User: How can an antibody grip a site made mostly of loops, where exposed backbone and polar groups lie among proline and aromatic rings? The target is a Rieske 2Fe-2S domain-containing protein from Acidobacteriota.

Target: MEIKSQLADTTSSSTQTEALKGNQFHVKDVPAGSSLLVGDAVVFNAAGSFCATQAKCPHKQGPLNEGSFDGSTVTCPWHGSQFNVCSGAVLRGPAVDALKTYSVVVVEGEIGRVEAV

Starting Fv: VH: EVQLQESGPSLVKPSQTLSLTCSVTGDSNDDDEWSWIRKFPGNKLEYMGYISDNGYTNYHPSLKSRISITRDTSKNQHYLQLSSVTTEDTATYYCANDDGEYWGEGTLVTVSA VL: DIVLTQSPATLSVTPGDSVSLSCRASQSVHKILHWYQQKSHESPRLLIKYATESVSGIPSRFSGSGSGTDFTLSINSVETEDFGMYFCQQSKFGQTTFGGGTKLEIK

Predicted starting complex, target first:
């Protein structure tokens, strides 16, 4: 636990208590190697870089947020299609279409926002 | 209404290749996966594998060296080939869509000398 | 290698009874588990998909519950046409396996 006792910590707390919009997430909720469903997208933390894709597998609409993620590759839980989470590229079928991707903007290190490209 | 029908020989000799055809009629979903399942004596079901509409295949690991699933979309047919059969391959063979909503009637294949 | 263990192996009941059939997975399959009925000389019939989702044309007396490793198929007020074999199936990552089945028979 790293503690910095500052007045800025109080300001950060008040920012964290605000209601999030549907395309936003708390950065702390997506540690490295994890993912989170945000609206119609999944946000992945790929070794410290946030990448976001469509939430449904293009093969048969399997929910990618319920699959597995190894830090670079998401595996759909239904038929096992695999994709690079940052580029959206298909790495293994049965899917043939790449994932749509979105950009992620981080505000003040605390709030992430998924944006259309 | 989608209907599936298995066809092929009911008797196969050991070491030969078992070859079955699944014929699909009716308004099927062209994006479906077509699977093969077999039921052994004693009511044990084994999933064998599937082929997707774009030709991707996925096979049960225990069968991977002996199985081939292929398709002819112009005939609405899918095919199972299982090589080097033994008496332990005696089973009722079913084709189905992978979602499990449509099944063929099944065909008993006996492997015997 | 996900093993599905169904219990009991045989369940003897009188029409009108309500019953529960168990399926236990050797590791979590989340909700990617399905239930089938197979009567003598018939093909399997899908009853429940994704642990709890109803299937068109299946009587409402069939319902499913559970997630992770423990799953239940419930039949409320068994009818004479319900006797036969019941199988669970998991399809996580396309690596499909079946349980060993429960035989539902008349007492």

Reply: It has to cover nonpolar surface while satisfying the polar groups it buries. All structures and binding outcomes here are computed, not measured. Numbering is sequential along each chain, and residues without a VH or VL label are the target's. Each step is compared with the parent, the best design so far.

User: The first edits are VH D31K and VL F93Y. The aspartate makes a backbone hydrogen bond with K60. The phenylalanine covers G67, T75, C76 and P77, and bonds to P77 backbone to backbone.

Reply: The pair is predicted to be neutral. VH K31 has no lasting contact, while VL Y93 trades G67 for a hydrogen bond to the S68 backbone. Loss and gain may cancel.

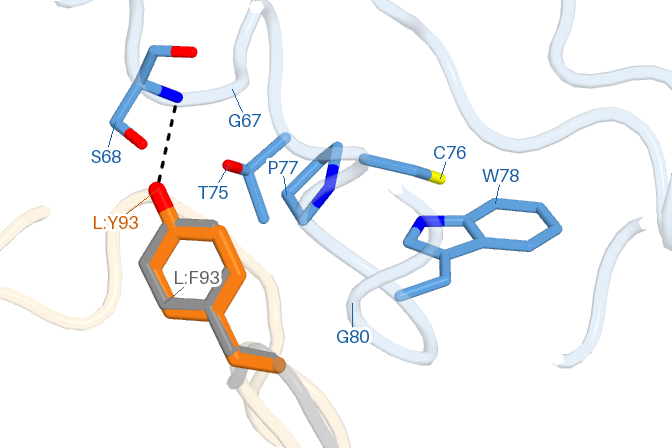
VL F93Y near G67, S68 and P77, with the old side chain gray, the new one orange and target residues blue. Throughout, dashed lines are the polar contacts of just the one model drawn; the text goes by what most predictions agree on, which may be fewer bonds.

User: What about VH N54Y? The asparagine bonds to the P94 backbone and touches V96.

Reply: Predicted affinity hardly moves. Tyrosine keeps only the V96 contact, suggesting that the bond is dispensable.

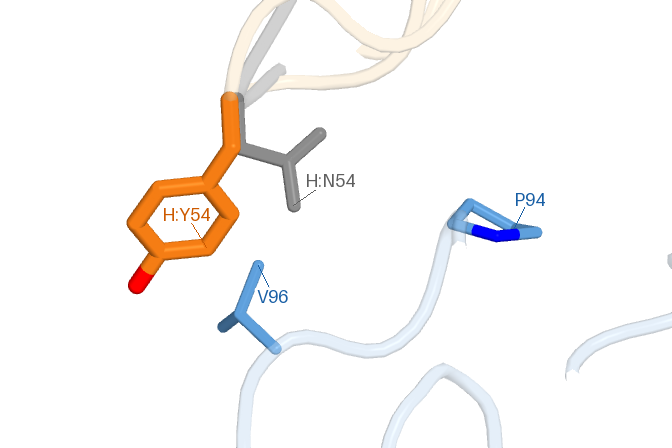
VH N54Y beside P94 and V96.

User: VH Y50N removes a ring resting against H79.

Reply: The prediction stays level. Asparagine makes no persistent contact, so the ring probably contributes little.

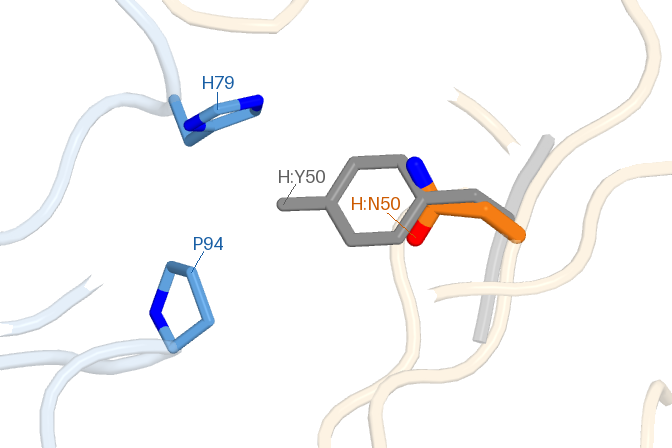
VH Y50N with H79 and P94.

User: Next come VH S52L and VH Y56L. The serine grazes P94; the tyrosine covers G93 and P94 and bonds to the G93 backbone.

Reply: The modelled interaction gets much weaker. Both leucines touch P94, but the G93 contacts and those of VH N54 vanish. VH E33 switches its bond from H59 to H79, VH D32 bonds to H59, and VH D98 forms a salt bridge with K60. Crowding or the lost ring could explain this rearrangement.

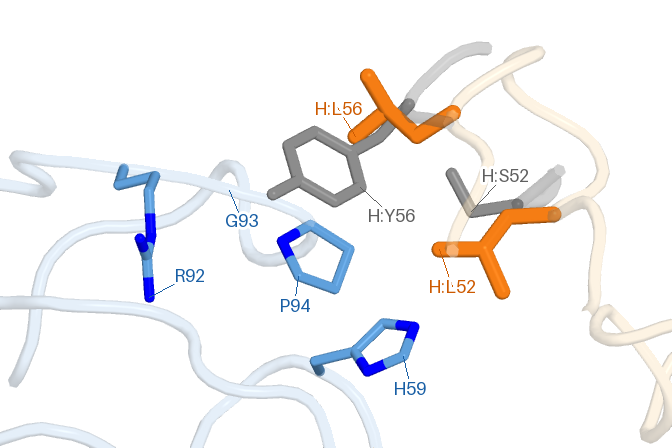
VH S52L and VH Y56L near H59, G93 and P94.

User: And VH N54S, again replacing the asparagine that meets P94 and V96?

Reply: It comes out ahead in the prediction and becomes the parent. Serine only brushes those residues, so the contacts don't explain the gain.

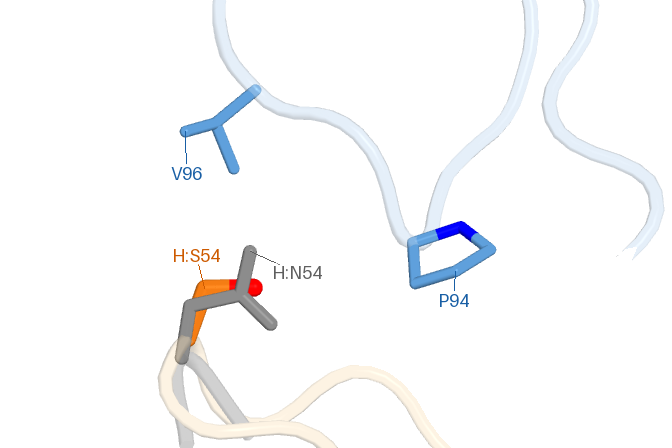
VH N54S beside P94 and V96.

User: VH Y56 now lies against G93 and P94 without its hydrogen bond. What does VH Y56W do?

Reply: It is predicted to be neutral. Tryptophan also reaches R92, but the extra surface apparently adds little.

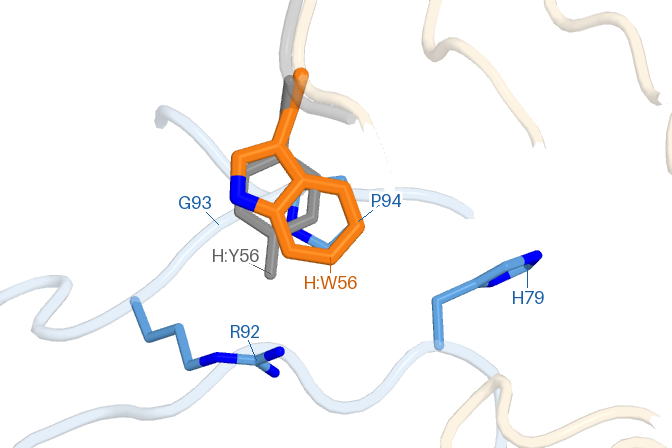
VH Y56W with R92, G93 and P94.

User: VH E33K reverses the charge of a residue that bonds to H59 and presses against H59 and K60.

Reply: Predicted affinity decreases sharply, and the complex can no longer be modelled reliably. Lysine cannot accept a hydrogen bond from histidine, and K60 probably repels it.

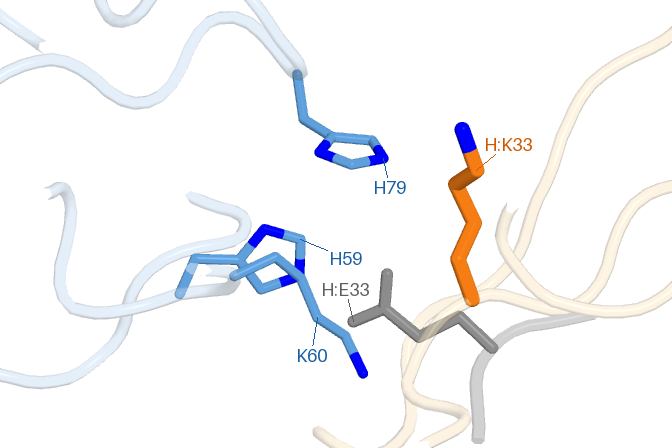
VH E33K overlaid on the parent's pose, near H59, K60 and H79.

User: Now VH D31E joins VL F93Y. The aspartate currently just skims K60, while the phenylalanine still covers G67 and T75 through P77.

Reply: There is no real change in the prediction. The glutamate finds no regular partner, and the tyrosine again exchanges G67 for the S68 bond, seemingly an even trade.

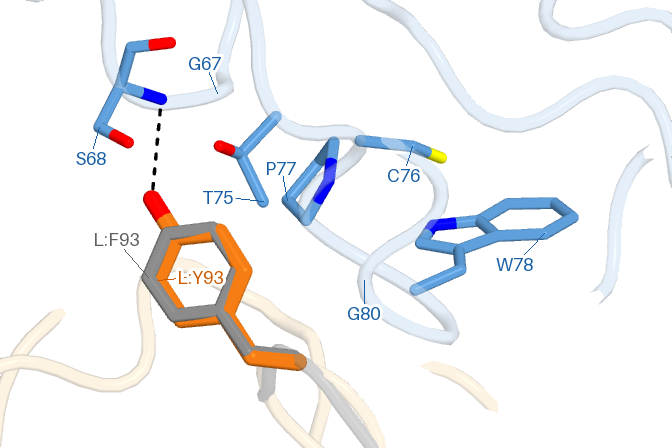
VL F93Y near G67, S68 and P77.

User: What of VH Y56F with VL K92I? The tyrosine covers G93 and P94, and the lysine lightly touches P77 and W78.

Reply: Predicted affinity increases, and both edits are kept. VH F56 adds R92, while VL I92 remains peripheral. VL H30 gains a bond to the E66 backbone, and VL F93 reaches S68. Shedding polar groups may ease burial, but neither edit can be credited alone.

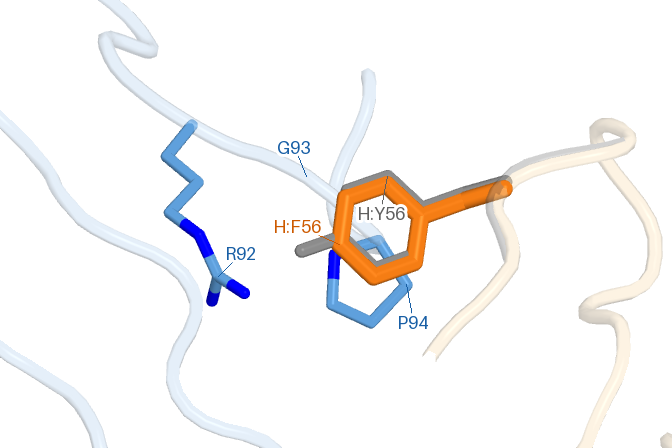
VH Y56F against R92, G93 and P94.

User: Then VH Y50F and VL H30L. The tyrosine now only grazes H79 and P94; the histidine has that bond to E66.

Reply: Together they are predicted to be beneficial and enter the parent. VH F50 stays marginal, and VL L30 rests against E66. Nonpolar contact may suit this edge better than a bond competing with water, though the edits' effects aren't separated.

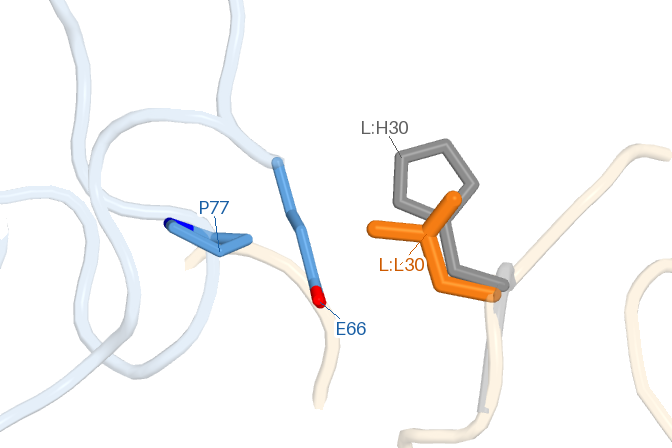
VL H30L with E66 and P77.

User: How about VH S52D with VL F93V? The serine brushes P94, and the phenylalanine spans G67, S68, T75, C76 and P77.

Reply: This variant falls far behind in the prediction. VH D52 still only brushes P94. VL V93 has backbone bonds to P77 and W78 and touches P77 and G80, but abandons the rest of the patch. Contacts from VH E33 to H59, VH F56 to R92 and VL L30 to E66 also go. The missing ring is a plausible cause, as is a charge beside proline.

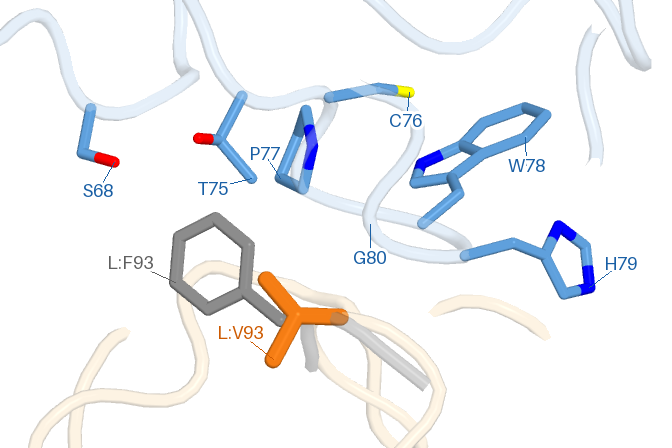
VL F93V near T75, C76, P77 and G80.

User: VL L30G and VL F93Y alter the leucine against E66 and that same phenylalanine.

Reply: They are predicted to be strongly deleterious, leaving no trustworthy binding geometry. Since the tyrosine was tolerated in earlier pairs, suspicion falls on glycine, which removes a side chain and may loosen its loop.

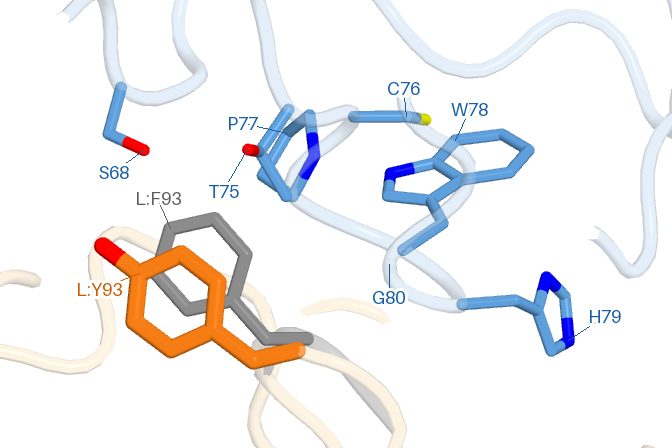
VL F93Y overlaid on the parent's pose, near S68, T75 and P77.

User: VL I92L reshapes a side chain at the fringe of P77 and W78.

Reply: The modelled interaction is about as strong as before. Leucine sits more firmly against P77, but either isomer seems to fit.

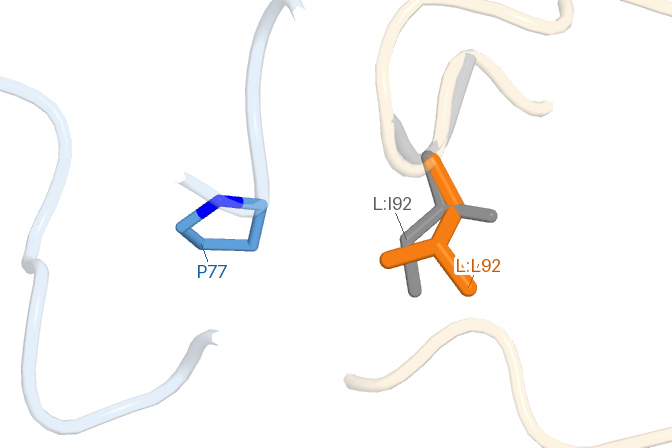
VL I92L beside P77.

User: What follows from VH F50Y and VH F56W? The first ring skims H79 and P94; the second covers R92, G93 and P94.

Reply: The prediction is essentially unchanged. VH Y50 also grazes H59, VH W56 covers the same three residues, and VH D53 gains a salt bridge with K60. Both positions appear to tolerate larger rings.

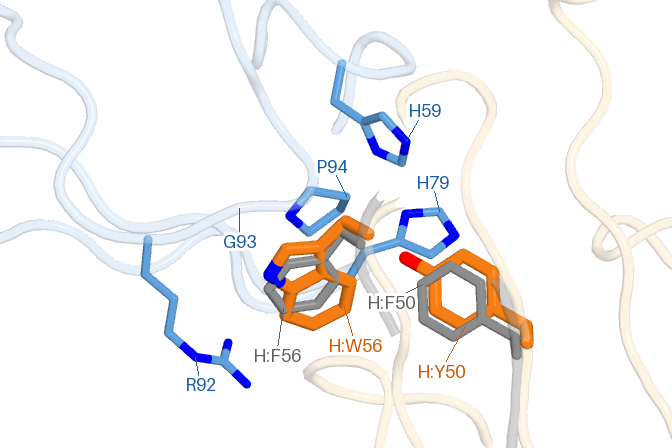
VH F50Y and VH F56W with H59, H79, R92 and P94.

User: Consider VH D31E with VL G94M. In this parent the aspartate has its backbone bond with K60, and the glycine's backbone bonds to that of W78.

Reply: Predicted affinity holds steady. VL M94 keeps its bond and adds contact with H79, while VH E31 disengages and VH E33 loses touch with K60. These changes may offset each other.

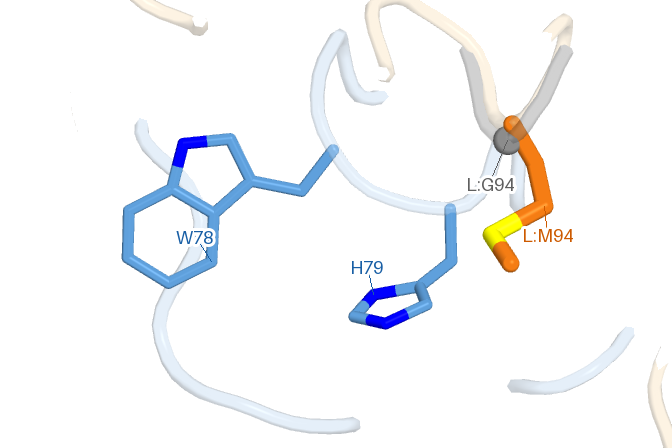
VL G94M with W78 and H79.

User: And VL I32Y with VL S91L? The isoleucine lies against P77 and W78, which the serine only brushes.

Reply: The pair comes out behind in the prediction. VL Y32 keeps those contacts and bonds to E66 and W78, while VL L91 stays marginal. VH F50 and VH D98 close on H79, but VL Y50 loses W78. Added bulk may disturb the fit around that tryptophan.

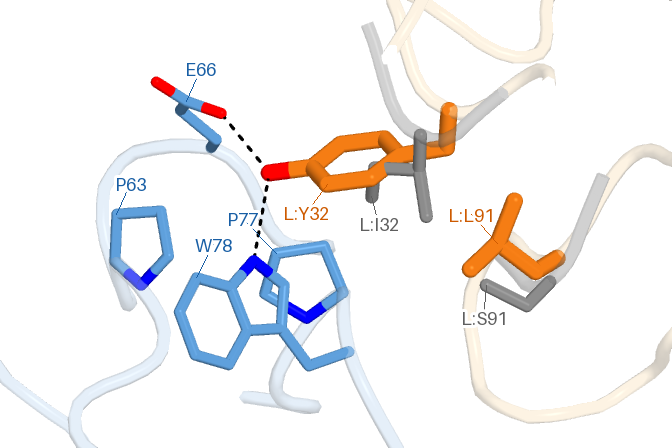
VL I32Y and VL S91L around E66, P77 and W78.

User: Which design is best overall, and what does this target want?

Reply: The best carries VH Y50F, N54S and Y56F with VL H30L and K92I. It comes out far ahead of the start in the prediction, with a confidently modelled interface.

Final Fv: VH: EVQLQESGPSLVKPSQTLSLTCSVTGDSNDDDEWSWIRKFPGNKLEYMGFISDSGFTNYHPSLKSRISITRDTSKNQHYLQLSSVTTEDTATYYCANDDGEYWGEGTLVTVSA VL: DIVLTQSPATLSVTPGDSVSLSCRASQSVLKILHWYQQKSHESPRLLIKYATESVSGIPSRFSGSGSGTDFTLSINSVETEDFGMYFCQQSIFGQTTFGGGTKLEIK

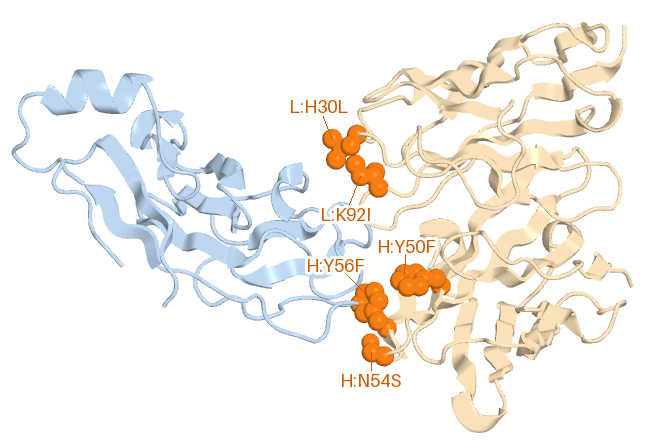
The final complex, with the target pale blue, the binder pale orange and side chains differing from the start as orange spheres.

The predictions favor nonpolar cover around a few polar anchors. Aromatic rings suit VL 93, across G67, S68 and T75 through P77, and VH 56, over R92 through P94. VL I32 and Y50 flank W78, while the backbones of VL 93 and 94 bond to P77 and W78. Acidic VH E33 and D98 supply hydrogen bonds to H59 and H79. Serine is favored at VH 54 and, less certainly, nonpolar side chains at VL 30 and 92. VH 31 and 50 appear permissive.

The clearest thing to avoid is a positive charge at VH 33. Paired edits also caution against enlarging or charging VH 52, losing either key ring, glycine at VL 30, and extra bulk at VL 32 and 91. More hydrogen bonds do not by themselves raise predicted affinity.